The starting design was a 63-residue minibinder that lay against a DUF1353 domain-containing protein from Francisella, pairing one of its strands with a target strand and resting a helix alongside.

Target sequence: MNQLVVSVNDSNRVVYLGFEYKNIVVPQGFEFNGNSIPRAFNWFLGKYEYLQASCVHDYLYNSRSNKLNISRKQADEIYKKILIELGCPKLKAHICYFFIRFFGSKYYKK

Starting binder sequence: MYRIKMEVDDEEIKEFVEKNLPRLVAFALLDGGELEIWNGGNPYLARVDPETKELIVSEAPPN

This is the structural model for those sequences.
């Protein structure tokens, strides 16, 4: 997986080099804060843990990715795949996936 | 013009930083001298020291 370079401004991160995951490119300047998961969930998965996963996931939830035609379910599946690729245990990744399936719909801006 | 000072033992990060050095220095200078770089699940900090002209790469603190 490619390196991710971000700025750190309080709770926000800004992508400094366009970040590619397979066919998906998160553009330079994209700002995210890992908040596509409710704060109560941060006990289970750290807010910035596996940052590449939240970076791609927040982008796919954002209207800037509308032309990709990626559904909320597909975005959540990609998030789970990235977690596993980064070394997250499969059971933990499945639990994270079901949490965002159940609680994440209000964050999907497409 | 900037030199790389590696305080960590990660060959992939070293190669990445060497390849992108001018860009990383420019971004760090714009962002108060510090960037966060993720290699897989491993976070690193890259900071610039304009007095010594070094880009210093270290482990990111936890959390």
């Amino acid at each position: 997986m490619n390196q991710l370079v971000v700025s750190v401004n309080d709770s926000n991160r800004v992508v400094y080099l366009g970040f590619e995951y397979k066919n998906i490119v998160v553009p330079q300047g994209f700002e995210f804060n890992g908040n596509s998961i409710p704060r109560a969930f941060n006990w289970f998965l750290g807010k910035y843990e596996y940052l590449q996963a939240s970076c791609v996931h927040d982008y796919l939830y954002n209207s800037r990715s509308n032309k990709l035609n990626i559904s909320r379910k597909q975005a959540d599946e990609i998030y789970k795949k990235i977690l596993i690729e980064l070394g997250c245990p499969k059971l933990k990744a499945h639990i994270c996936y079901f949490f965002i399936r159940f609680f994440g719909s209000k964050y999907y801006k497409k | 013009m900037y030199r790389i000072k590696m305080e960590v033992d990660d060959e992939e990060i070293k190669e990445f930083v060497e390849k992108n050095l001018p860009r990383l220095v420019a971004f760090a200078l714009l962002d108060g001298g510090e960037l966060e770089i993720w290699n897989g699940g491993n976070p690193y900090l890259a900071r610039v020291d304009p007095e010594t002209k070094e880009l210093i790469v270290s482990e990111a603190p936890p959390n």

The binder's second strand made backbone hydrogen bonds from E36 to target V6 and from W38 to target L4, and E36 formed a salt bridge with target R13. Binder residues F16, L24, L35 and I37 gathered around target V5, while R23, F27 and D31 of the first helix covered target S7, Y16 and L17. All structures and binding effects described here were predicted by computation rather than measured.

In the first round, the binder substitution L35A ranked lower than the starting design. Leucine had reached from the strand to target V5 and Y16, whereas alanine only grazed V5 and V6. The shorter side chain probably left a hydrophobic space unfilled.

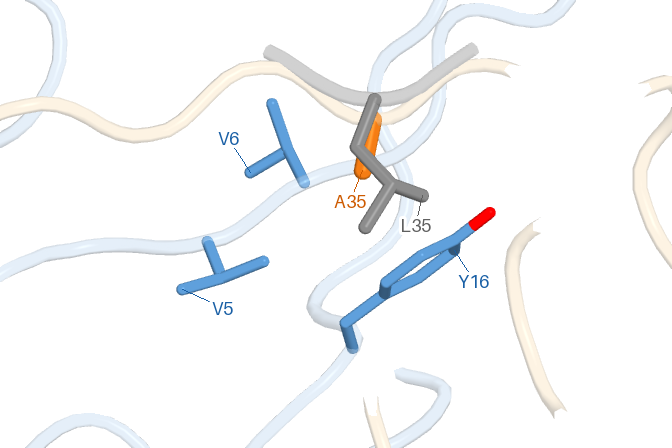
L35A beside target V5, V6 and Y16, with the old side chain in gray, the new one in orange and target residues in blue. Here and below, any dashes link polar atoms that lie close in one sampled model; some don't hold up in repeat predictions, and the text doesn't count them.

I37Y, on the same strand, was computed to be strongly unfavorable. Isoleucine had rested against target V5, but with tyrosine the binder could not be placed reliably. The larger ring may not fit there, though there were no dependable contacts to confirm this.

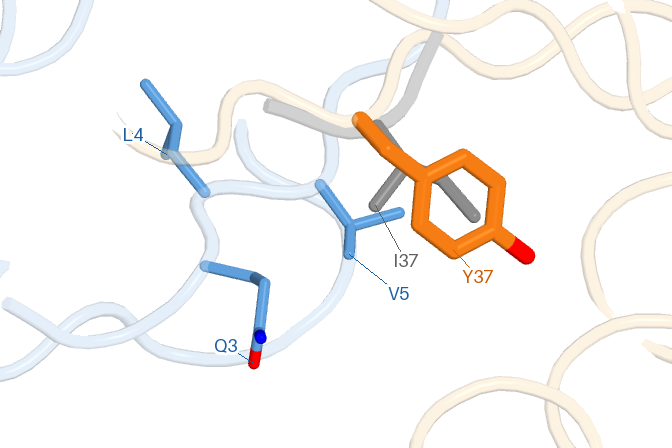
I37Y beside target Q3, L4 and V5.

G41V, in the loop after that strand, made the design more likely to bind, by the model. Glycine had hardly reached target L86, while valine settled against both Y50 and L86, plausibly burying more nonpolar surface. This variant became the current lead.

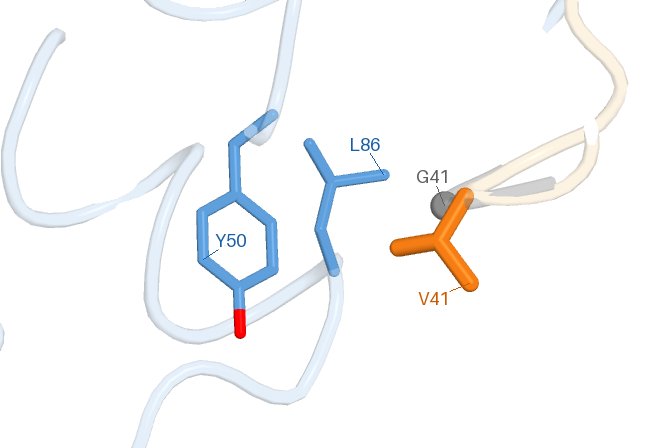
G41V with target Y50 and L86.

The helix substitution F16I ranked below the current lead. In that lead, phenylalanine spanned target Q3, V5 and L17, but isoleucine kept only Q3. The reach of the ring seemed necessary to cover the hydrophobic part of this patch.

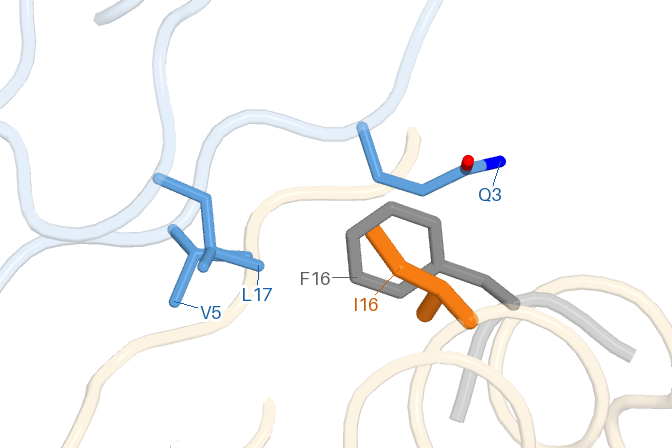
F16I with target Q3, V5 and L17.

A26V, farther along the helix, was computed to be unfavorable. Neither residue touched the target consistently, so the contacts did not explain the result.

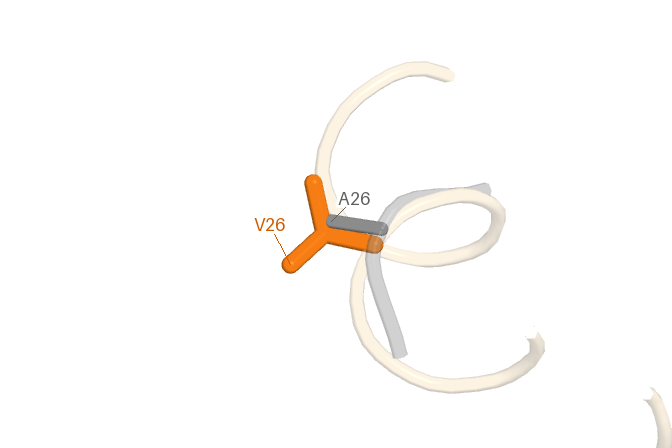
A26V, with no target residue near enough to be drawn.

With R23M, the design was less likely to bind, by the model. Methionine leaned from the helix onto target L17, as arginine had. Elsewhere, binder W38 gained contacts while V41 lost target L86 and F27 lost target Q28, so the cost may have come from a shift in how the binder sat.

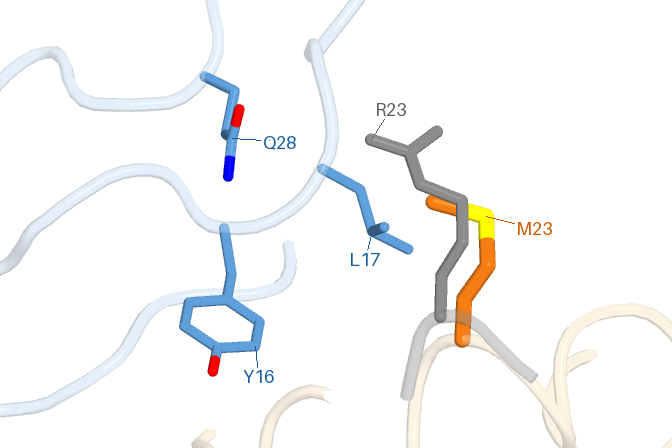
R23M near target Y16, L17 and Q28.

F27G, a turn along the helix, ranked higher. Phenylalanine had lain against target Y16 and Q28; glycine gave up that packing and made a backbone hydrogen bond to Y16. Removing the ring probably let the helix backbone approach the target more closely. The current lead became F27G/G41V.

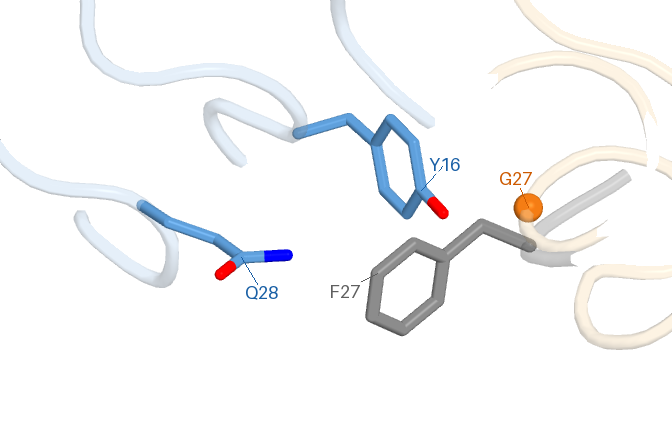
F27G beside target Y16 and Q28.

Back on the strand, W38Y was computed to be unfavorable. Tyrosine preserved tryptophan's backbone pairing with target L4 and its contact with L51, and also reached V6 and Q52. However, binder E36 no longer packed against target V6, nor V41 against target L86, and those losses may have outweighed the gains.

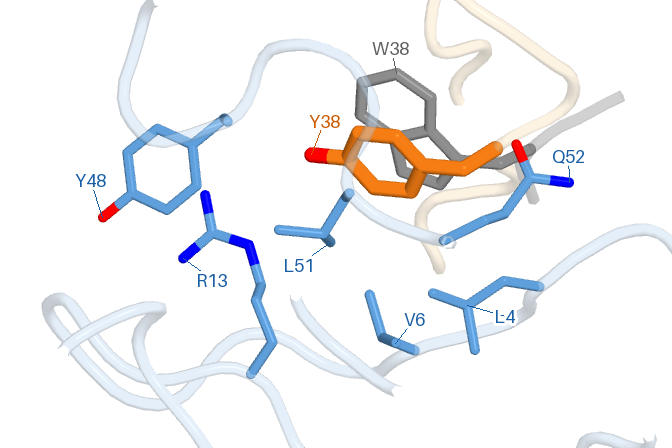
W38Y among target L4, V6, R13, Y48, L51 and Q52.

L24V ranked lower than the current lead. Leucine had extended from the helix to target V5, whereas valine made no lasting contact with the target. Although also hydrophobic, it was apparently too short to bridge the gap.

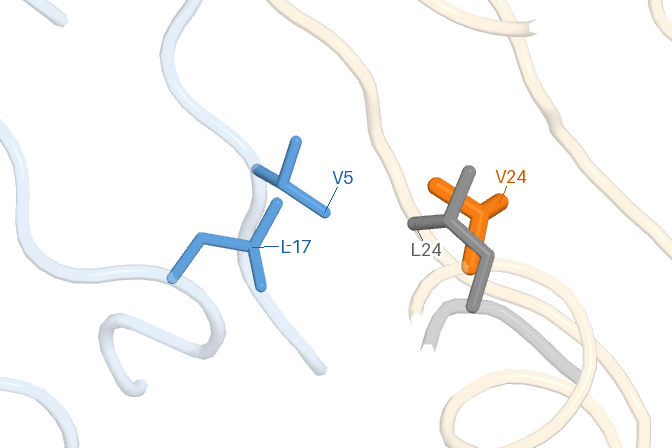
L24V with target V5 and L17.

L24K made the design far less likely to bind, by the model. Lysine lost target V5 and merely brushed Y16, and binder R23 and G27 lost their backbone hydrogen bonds to that tyrosine. A charge is costly to bury beside a valine, and avoiding that cost probably displaced the helix.

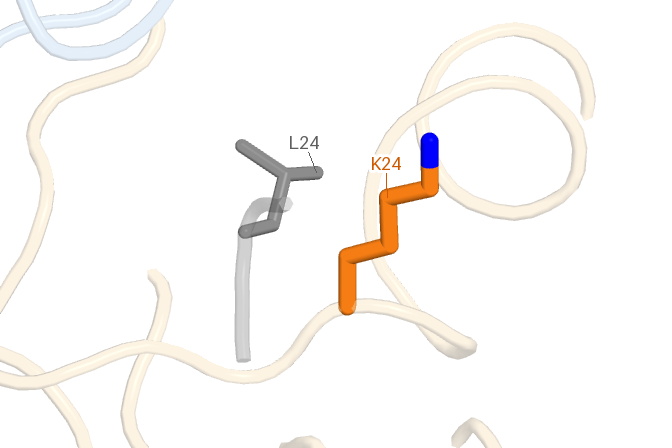
L24K, with the old binder laid onto the new pose and no target residue close enough to be drawn.

The opposite charge, L24E, ranked far below the current lead. Glutamate traded the contact with target V5 for a backbone hydrogen bond to Y16, and the bonds from binder R23 and G27 again disappeared. Together, the substitutions at this position suggested a need for both the length and the nonpolar character of leucine.

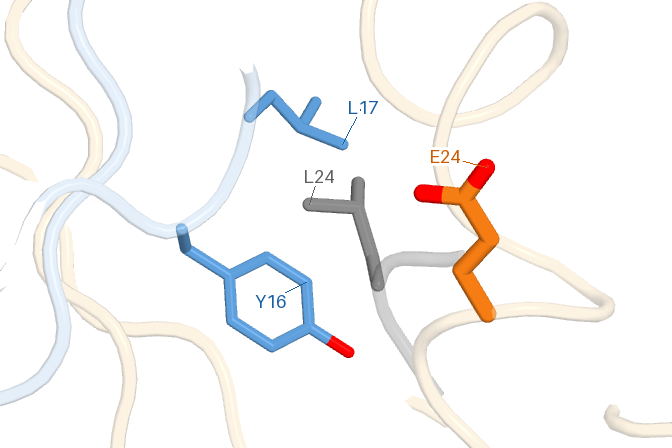
L24E near target Y16 and L17, with the old binder laid onto the new pose.

W38R ranked about level with the current lead. Arginine kept the pairing with target L4 and the contact with L51, and added a hydrogen bond to the backbone of Y48. Its long aliphatic stem and polar tip may together have compensated for the missing ring. With no predicted gain, tryptophan stayed.

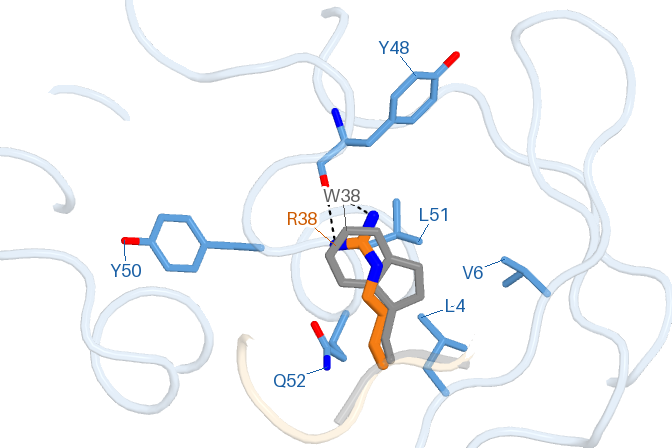
W38R among target L4, V6, Y48, Y50, L51 and Q52.

W38Q was computed to be highly unfavorable. Glutamine still paired with target L4 and touched L51, and now Q52 as well, but binder G40 lost its hydrogen bond to target Q52 and V41 lost target L86. Tyrosine had also cost the L86 contact, whereas arginine had not, suggesting that position 38 mattered partly through the seating of the following loop.

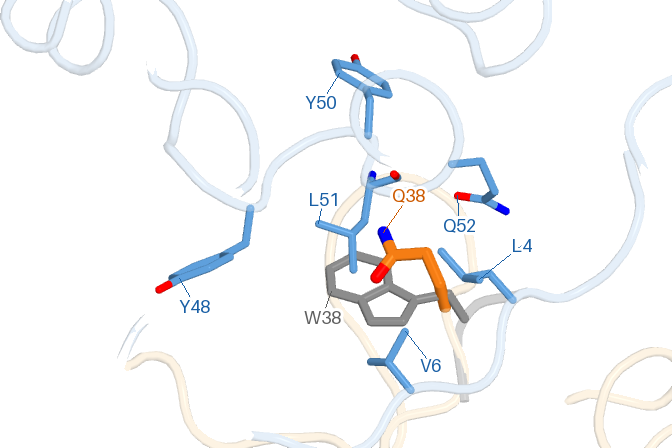
W38Q among target L4, V6, Y48, Y50, L51 and Q52.

In the helix, D31A was computed to be favorable. Aspartate had touched target S7 and hydrogen-bonded to it, while alanine scarcely reached it, so the contacts alone did not account for the gain. The bond may not have repaid the cost of partly burying a charge, and alanine generally suits a helix better. The current lead became F27G/D31A/G41V.

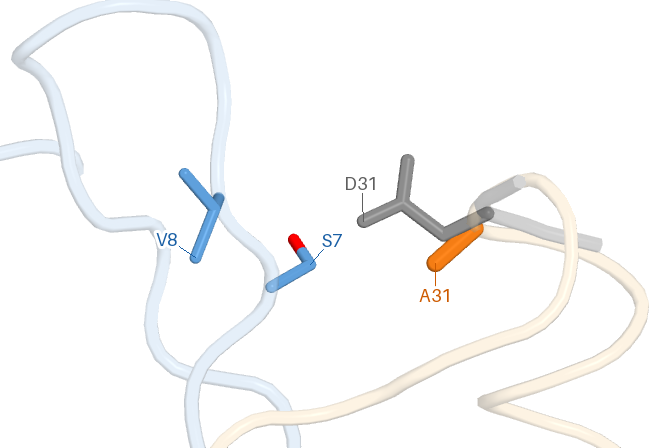
D31A beside target S7 and V8.

R23M, repeated on this lead, left the design about as likely to bind, by the model. Both residues made a backbone hydrogen bond to target Y16 and lay against L17, neither of which requires a charge. Arginine was retained, and the contrast with the earlier round showed that a substitution's predicted effect can depend on the surrounding sequence.

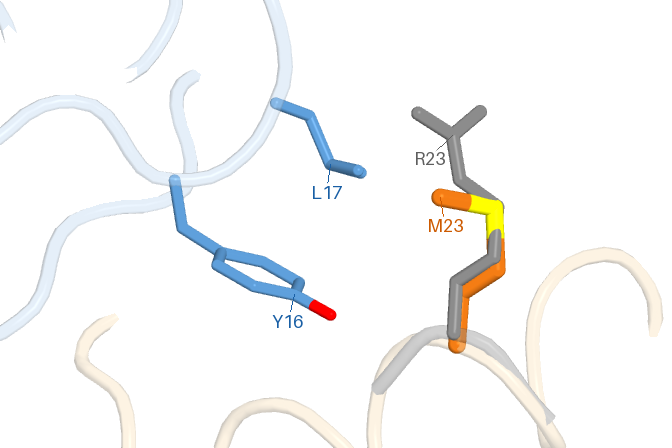
R23M beside target Y16 and L17.

G27N ranked lower than the current lead. In place of glycine's backbone bond, asparagine hydrogen-bonded to the backbone of target Y16, rested against that residue and bonded to Q28, but binder R23 lost its own backbone bond to Y16. Like phenylalanine, asparagine may have held the helix away from its best position.

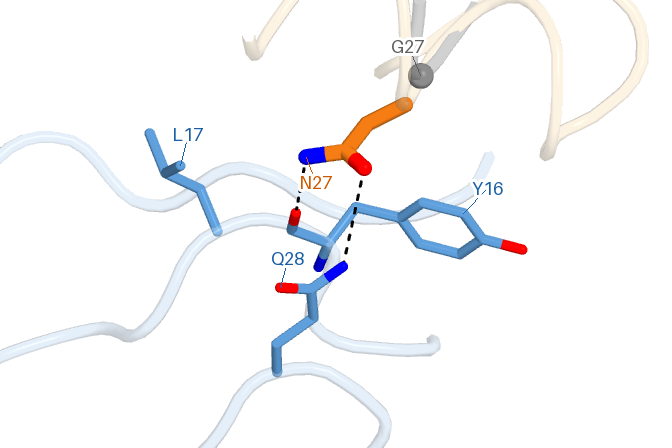
G27N near target Y16, L17 and Q28.

The best design overall was F27G/D31A/G41V, which ranked far above the starting design and had a confidently predicted interface.

Final binder sequence: MYRIKMEVDDEEIKEFVEKNLPRLVAGALLAGGELEIWNGVNPYLARVDPETKELIVSEAPPN

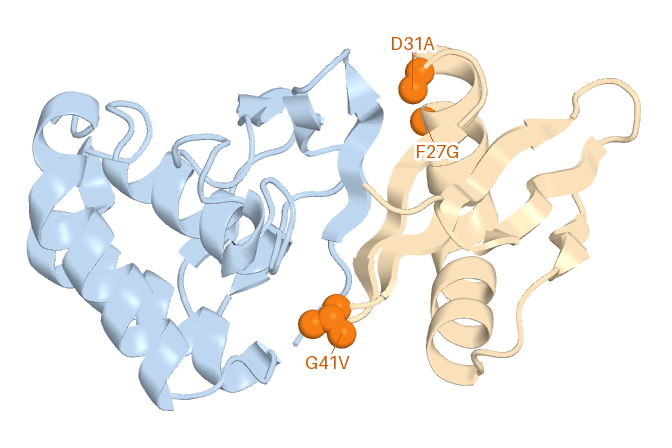
The whole final complex, with the target in pale blue, the binder in pale orange and the side chains that differ from the start as orange spheres.

Against this target, the predictions favored a binder that paired its strand with target L4 and V6 and enclosed target V5 with hydrophobic side chains of the proper size: F16, L24, L35 and I37. Smaller residues at 16, 24 or 35 were disfavored, and a charge at 24 or tyrosine at 37 much more so. The salt bridge from E36 to target R13 persisted but was never tested. Beside target L51, binder position 38 accepted tryptophan or arginine, while tyrosine and especially glutamine ranked lower. In the loop, valine at 41 was preferred to glycine against target Y50 and L86. Where the helix passed target Y16 and S7, the predictions favored small residues, glycine at 27 and alanine at 31, even over larger ones that offered side-chain hydrogen bonds.